Engineer: The target is a helix-turn-helix protein from Geobacteraceae, possibly a single domain of it: MQLQPVEKLSDVGMRIRQFRQDAGLSQEKLAELVGVTPQQIQKYETSKTRISTDKLQIIAAALKIHVADFFSDRSHLTLNAPETLFIKKLRKVRDPEVHESLGVLLDRLAR

The starting nanobody, numbered sequentially along its chain, is: QVQLQESGGGLEQAGDSLRLSCAASGLTSDSILAGWFRQAPGKEREFVAYIFLRGRRTYYTNSVKGRFTISRDNAKNTVYLQMNSLKPEDTAVYYCARDSGPGYAWRPEDYAYWGQGTQVTVSS

Structure prediction before any mutation:
Amino acid sequence: MQLQPVEKLSDVGMRIRQFRQDAGLSQEKLAELVGVTPQQIQKYETSKTRISTDKLQIIAAALKIHVADFFSDRSHLTLNAPETLFIKKLRKVRDPEVHESLGVLLDRLAR
Amino acid sequence: QVQLQESGGGLEQAGDSLRLSCAASGLTSDSILAGWFRQAPGKEREFVAYIFLRGRRTYYTNSVKGRFTISRDNAKNTVYLQMNSLKPEDTAVYYCARDSGPGYAWRPEDYAYWGQGTQVTVSS
């Protein structure tokens, strides 16, 4: 198993660019979907400015991904079969308050 | 403004293949995503696959991964679903859909435009 370097906050900007390019979107089109300028998208992608939680959620919706995908990369977690099944079930839950409640429960049980 | 028409449904035997088409007409410049959904009798409409209309990213629900392939022909404004190794569990009305703004690709409520559906029936 190969360990990866410590993940940096600058990786979010690079992930935005990667997901945008995978979706075939120009910076102009993403800016239109998010309600900002193309220059602002460039600043996000090069980590020149901070991204508010509200704006990050809008960007994720425009890119058709979960906001959590900005913080995951291919080197960080390997899921076993039970974990994979649980994630599949979790992805069927649409209510964010349920997601938050499940997280609190897991925190309590892990103590 | 976007009108979608599915075609290609029919009756097949398990193990056979079938190709569905979804032709779009009208203004499609606002859409970035095309999806396929299906609805079996007595069940909720469920996500099958999506494709970005101008990108390469695709995604499939686990039950069809490796058997179904979504593709597009932008010159014809058409999206396809190639369904190989069909199973009786694939029996459903298949709907194509297009988005019109931000939203999640697996959620039917985040798609603005829908076709009328095409029946796929797979017998043992």
């Amino acid at each position: 198993m190969q360990l990866q370097p410590v993940e940096k906050l600058s990786d979010v900007g690079m992930r935005i660019r990667q997901f945008r390019q995978d979706a075939g979107l120009s910076q102009e089109k993403l800016a239109e979907l998010v309600g900002v300028t193309p220059q602002q998208i460039q600043k996000y992608e090069t980590s020149k400015t901070r991204i508010s939680t509200d704006k990050l959620q809008i960007i994720a919706a425009a890119l058709k991904i979960h906001v959590a995908d900005f913080f995951s990369d291919r080197s960080h977690l390997t899921l076993n079969a039970p974990e994979t099944l649980f994630i599949k079930k979790l992805r069927k839950v649409r209510d964010p308050e349920v997601h938050e409640s499940l997280g609190v429960l897991l925190d309590r049980l892990a103590r | 403004q976007v009108q979608l028409q599915e075609s290609g449904g029919g009756l097949e035997q398990a193990g056979d293949s079938l190709r569905l088409s979804c032709a779009a007409s009208g203004l499609t410049s606002d859409s970035i995503l095309a999806g396929w959904f299906r609805q079996a009798p007595g069940k909720e409409r469920e996500f099958v696959a999506y494709i970005f209309l101008r990108g390469r990213r695709t995604y499939y629900t686990n039950s069809v991964k490796g058997r179904f392939t979504i593709s597009r022909d932008n010159a014809k404004n058409t999206v396809y679903l190639q369904m190989n190794s069909l199973k009786p569990e694939d029996t459903a009305v298949y709907y194509c859909a297009r988005d019109s703004g931000p939203g999640y690709a697996w959620r039917p409520e985040d798609y603005a435009y829908w076709g009328q559906g095409t029946q796929v029936t797979v017998s043992s």

Analyst: All structures here, and all verdicts on whether a mutation helps or hurts binding, are computed rather than measured.

Engineer: Does R57F compromise recognition of the target?

Analyst: Yes, predicted recognition is compromised. The binder's Arg57, in CDR2, pairs its backbone with that of target Asp22 and hydrogen-bonds to the backbone of target Leu63. With phenylalanine, no reliable pose emerges. A ring cannot donate hydrogen bonds as arginine does, which may explain the loss.

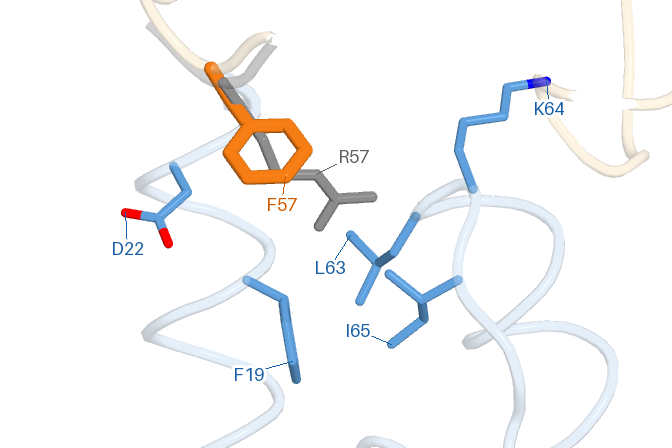
R57F on the parent's pose near target Phe19, Asp22 and Leu63, with the old side chain gray, the new one orange and target residues blue. Here and below, any dashes link polar atoms that lie close in one sampled model; the text goes by what most predictions agree on, which may be fewer bonds.

Engineer: Is the G103A variant a gain, a loss or neutral for binding?

Analyst: A predicted loss. The binder's Gly103, in CDR3, only grazes target Ala61 and Lys64, yet alanine leaves the placement uncertain. The loop may need glycine's backbone freedom, or lack room for a methyl group.

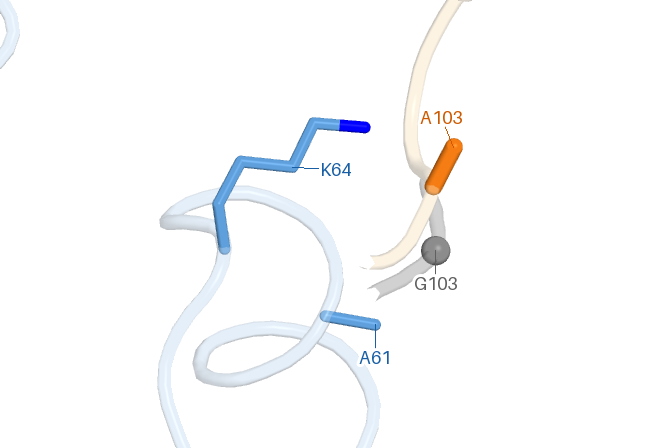
G103A on the parent's pose, with target Ala61 and Lys64.

Engineer: Does G55D weaken or strengthen the binder's grip?

Analyst: It is predicted to weaken it. Gly55 in CDR2 brushes target Asp22, Ala23 and Gly24, and the aspartate variant has no dependable pose. Repulsion from Asp22 could contribute, as could simply adding a side chain there.

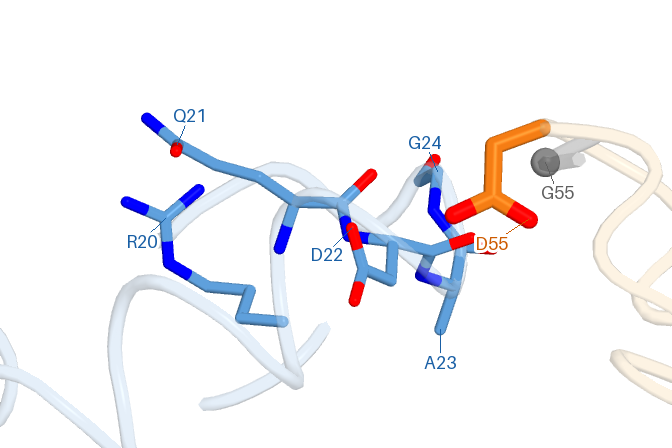
G55D on the parent's pose, beside target residues Arg20 through Gly24.

Engineer: Evaluate Y50M: better binder, worse binder or equivalent?

Analyst: A worse binder, by prediction. The binder's Tyr50, in CDR2, touches target Lys64 only lightly, but the methionine variant cannot be placed with confidence. The rigid ring or its hydroxyl may matter more than that faint contact suggests.

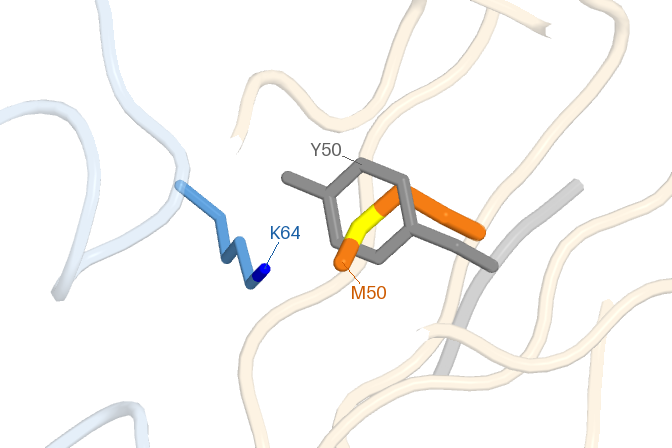
Y50M, with target Lys64.

Engineer: Say we put R107K into the binder. Gain, loss or no real change?

Analyst: No real change is predicted. Arg107 in CDR3 has no stable target contact, whereas lysine forms a salt bridge with target Glu100 in a shifted pose. Binder Asp30 gains a salt bridge to target Lys29 but approaches the like-charged Glu32, and binder Asp99 meets target Lys64.

Meanwhile, binder Arg57 loses its backbone bond to target Asp22, and binder Trp106 leaves target His66. The gains and losses seem to cancel, and the starting design remains the parent sequence.

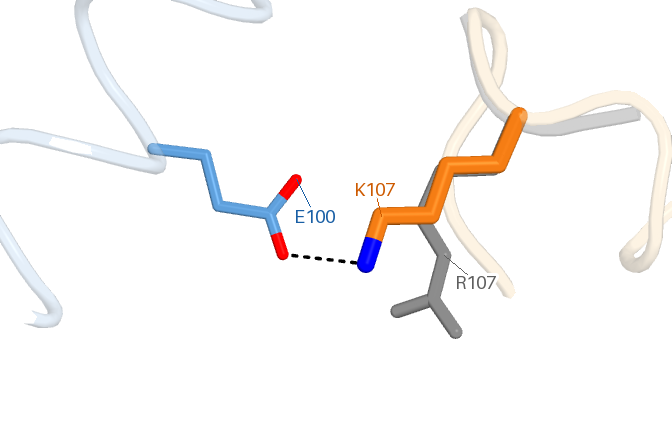
R107K with target Glu100, the old binder laid onto the new pose.

Engineer: Does I32P compromise recognition?

Analyst: Yes, in the prediction it does. The binder's Ile32, in CDR1, rests against target Leu25, a natural hydrophobic pairing. With proline there is no trustworthy pose, perhaps because it shortens that reach and constrains the loop's backbone.

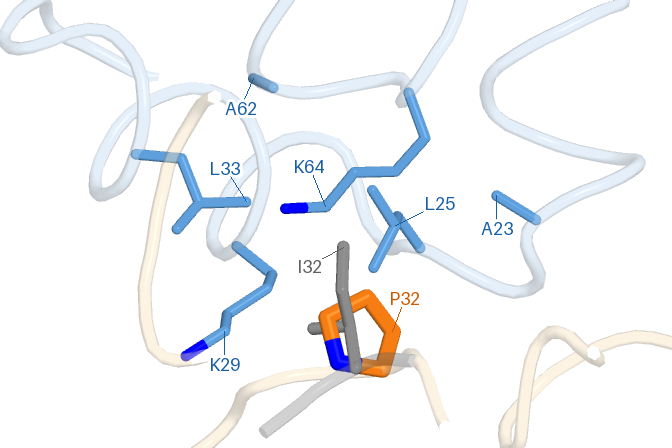
I32P on the parent's pose, with target residues including Leu25 and Lys29.

Engineer: How would you label L33W: gain, loss or neutral?

Analyst: A computed loss. The binder's Leu33, also in CDR1, lies against target Lys64. The tryptophan variant finds no convincing pose, which suggests that the larger ring crowds a space suited to leucine.

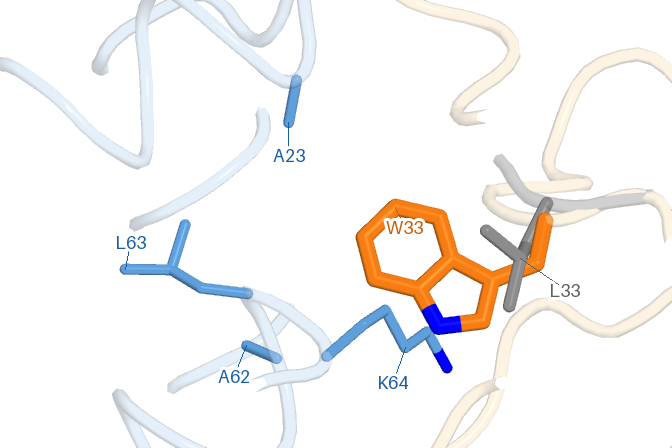
L33W on the parent's pose, with target Ala23, Ala62, Leu63 and Lys64.

Engineer: Does Y59L loosen or tighten the grip?

Analyst: Neither, the predicted grip is essentially unchanged. Neither tyrosine nor leucine at this CDR2 position makes a lasting target contact, so there seems little to lose in this design. The parent sequence keeps Tyr59.

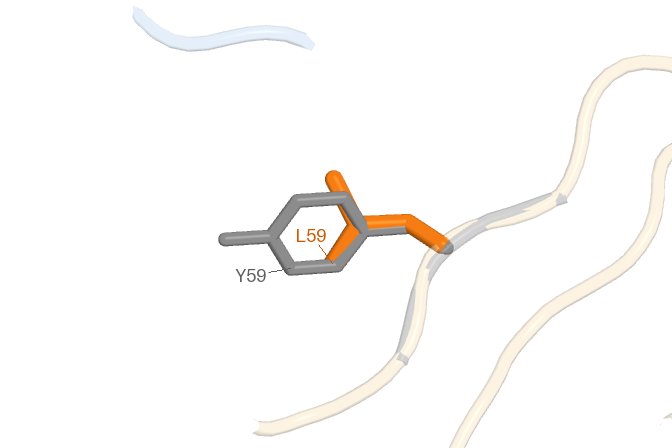
Y59L, with the old binder laid onto the new pose and no target residue close enough to draw.

Engineer: Is R54K better, worse or equivalent?

Analyst: A better binder, as modelled. Arginine and lysine at this CDR2 position both just skim target Ala23 and Gly24. The differences lie elsewhere: binder Tyr59 gains a hydrogen bond to target His66, and binder Trp106 adds packing against target Lys64 and Ile65, while binder Ile32 leaves target Leu25.

Lysine keeps the charge with a smaller tip and may let the binder settle differently, though its own contacts do not explain the gain. R54K joins the parent sequence.

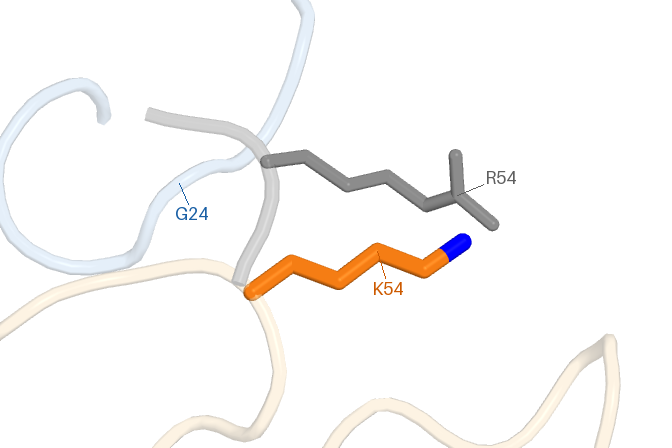
R54K, with target Gly24.

Engineer: Suppose we add R56S to that parent. Gain, loss or no real change?

Analyst: An expected loss. Arg56 in CDR2 meets target Asp22 through a backbone hydrogen bond, packing and a salt bridge. Serine keeps only the backbone bond. Binder Arg57 also loses its backbone bond and packing with Asp22, and binder Trp106 comes off target Lys64. A long, positive side chain appears to help hold this loop against the acidic residue.

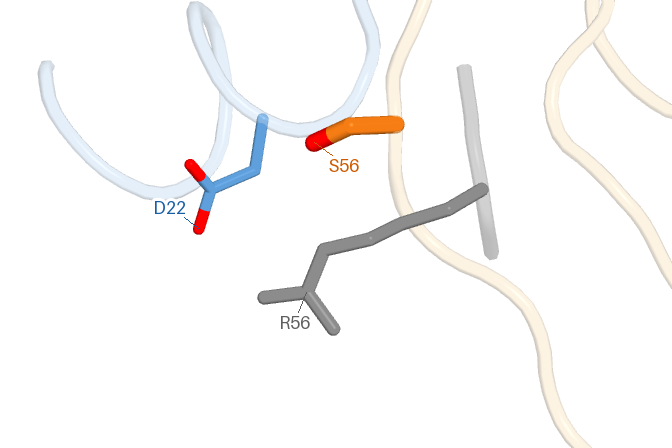
R56S, with target Asp22.

Engineer: Is recognition compromised by G55I?

Analyst: Yes, severely, according to the prediction. Where the binder's Gly55 skirts target Asp22, Ala23 and Gly24, isoleucine yields no credible pose. It is uncharged, so bulk or backbone strain looks like a better explanation at this position than repulsion alone.

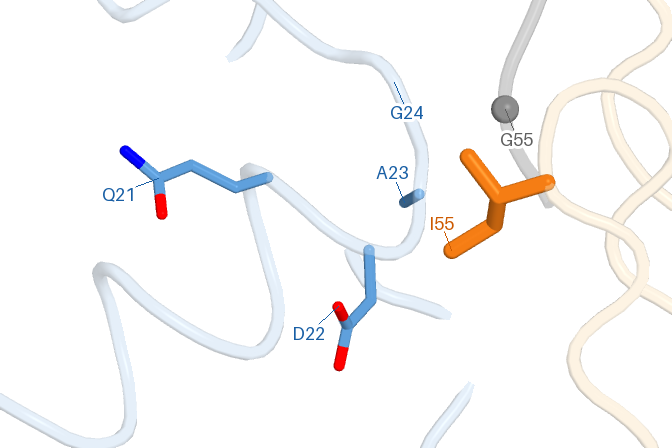
G55I, beside target Gln21, Asp22, Ala23 and Gly24.

Engineer: And G55L: gain, loss or neutral?

Analyst: A large predicted loss, again without a reliable pose. Leucine branches farther from the backbone than isoleucine, yet that is no remedy. Together with aspartate, these results suggest that the binder needs glycine to turn closely past target Asp22 through Gly24.

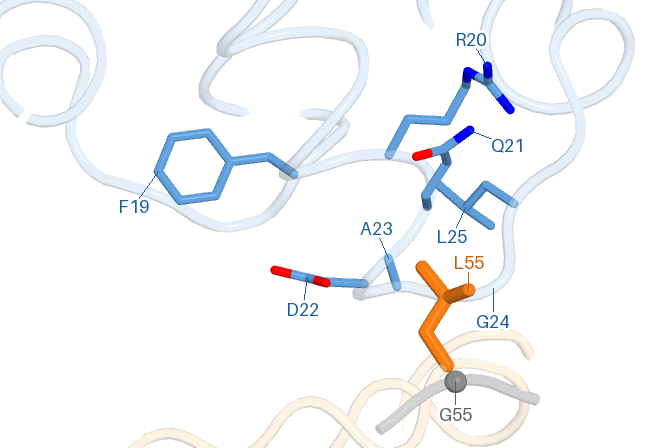
G55L on the parent's pose, beside target residues Phe19 through Leu25.

Engineer: Does W106S weaken or strengthen the hold on the target?

Analyst: It weakens the modelled hold. Trp106 in CDR3 spreads across target Lys64, Ile65 and His66, while serine makes no persistent contact. The pose shifts, binder Tyr50 loses its packing and hydrogen bond with Lys64, and binder Arg57 loses its bond to the backbone of target Phe19.

Binder Ile32, Gly103 and Tyr104 pick up contacts with target Leu25, Ala61 and His66, respectively, but these apparently cannot replace the broad ring and the contacts lost with it.

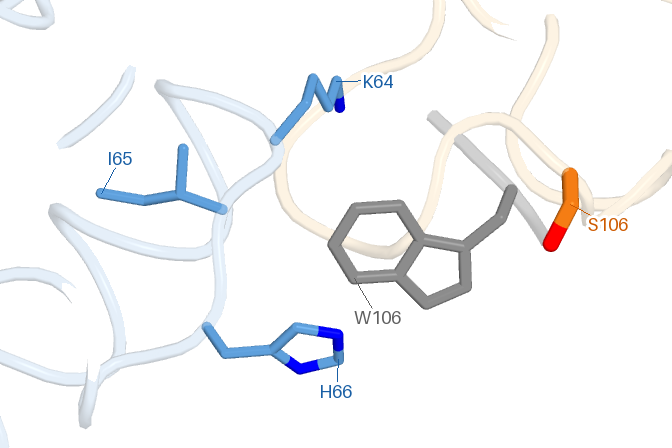
W106S, with target Lys64, Ile65 and His66.

Engineer: Evaluate S100H: better, worse or equivalent?

Analyst: A far worse binder, by computation. Ser100 in CDR3 hydrogen-bonds to target Lys64, whereas histidine has no settled contact. Binder Tyr50 and Ala105 stop packing against Lys64, and binder Tyr59 loses its bond to target His66.

The decline comes despite a new salt bridge from binder Asp99 to Lys64 and the return of binder Ile32 to target Leu25. A small hydroxyl seems to fit beside the lysine where a ring does not.

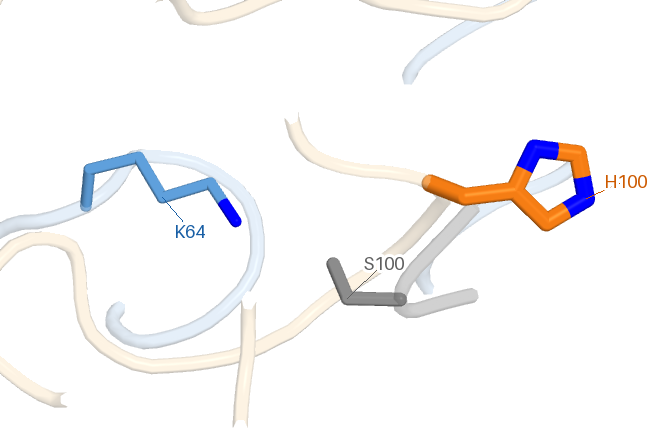
S100H, with target Lys64.

Engineer: Say we introduce R107Y. Gain, loss or no real change?

Analyst: A large predicted gain. Neither arginine nor tyrosine at binder position 107 contacts the target consistently, but binder Pro102 gains a backbone-to-backbone hydrogen bond with target Ala62. Tyrosine may support a favorable CDR3 shape that the positive arginine and lysine do not, although the contacts cannot establish that. The parent sequence now carries R54K+R107Y.

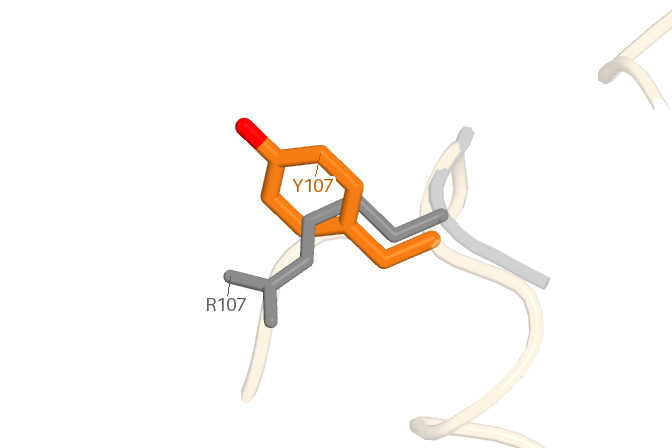
R107Y, with no target residue close enough to draw.

Engineer: Does R57N compromise recognition?

Analyst: Yes, predicted recognition suffers badly. In this parent, binder Arg57 hydrogen-bonds to the backbones of target Phe19 and Leu63, pairs its backbone with target Asp22 and packs against that residue. Asparagine gives no secure pose. It can donate hydrogen bonds, unlike phenylalanine, so arginine's reach and charge probably matter too.

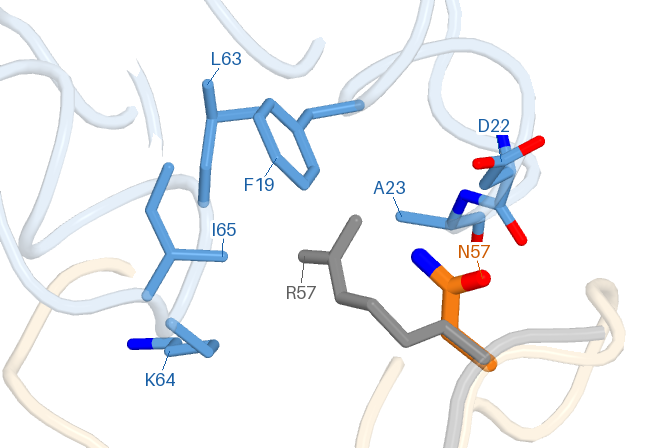
R57N on the parent's pose, with target residues including Phe19, Asp22 and Leu63.

Engineer: Label K54H: gain, loss or neutral?

Analyst: A large computed loss. Histidine, like the binder's Lys54, makes only glancing contact with target Ala23 and Gly24. Yet binder Ser100 loses its hydrogen bond to target Lys64 and binder Pro102 its backbone bond to target Ala62, while binder Ile32 gains packing on Lys64. A flexible, positive side chain may suit this position better than a mostly neutral ring, but the local contacts do not show why.

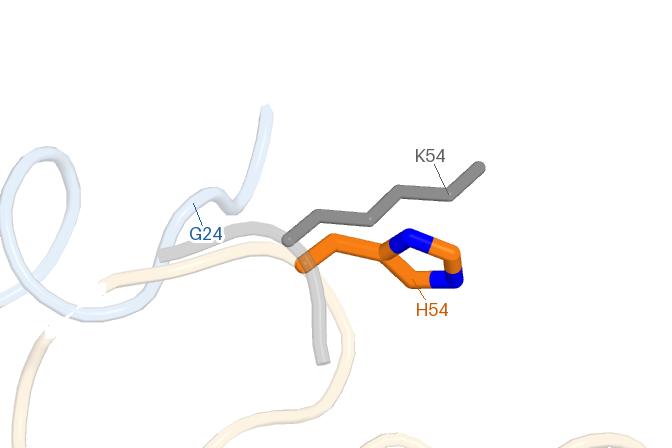
K54H, with target Gly24.

Engineer: Which design comes out best overall?

Analyst: R54K+R107Y, which has a confidently modelled interface and is predicted to bind far better than the start: QVQLQESGGGLEQAGDSLRLSCAASGLTSDSILAGWFRQAPGKEREFVAYIFLKGRRTYYTNSVKGRFTISRDNAKNTVYLQMNSLKPEDTAVYYCARDSGPGYAWYPEDYAYWGQGTQVTVSS

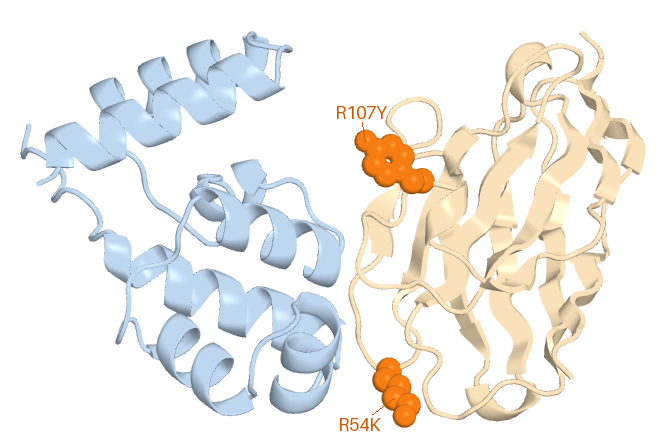
The final complex, with the target pale blue, the binder pale orange and the side chains changed by R54K+R107Y as orange spheres.

Engineer: What does this target want from a binder?

Analyst: The predictions favor surrounding target Lys64, in a loop, with both packing and hydrogen bonds. Binder Leu33, Tyr50, Phe52, Ala105 and Trp106 pack against it, while Tyr50, Ser100 and the backbones of Gly101 and Gly103 supply the bonds. That calls for a moderate aliphatic side chain at 33, aromatics at 50 and 106, and a small polar one at 100.

Around target Asp22, at the end of a helix, they favor arginines at binder positions 56 and 57, with Arg57 reaching the backbones of target Phe19 and Leu63. Completing the interface, binder Ile32 lies against target Leu25 and Lys29, binder Pro102 and Tyr104 cover target Ala60 through Ala62, and binder Tyr59 bonds to target His66. Lysine at 54 and tyrosine at 107 are preferred, apparently for indirect reasons.

The predictions argue against replacing the binder's glycines at 55 and 103, putting proline at 32, introducing rings at 33, 54, 57 or 100, and shortening the side chains at 56, 57 or 106.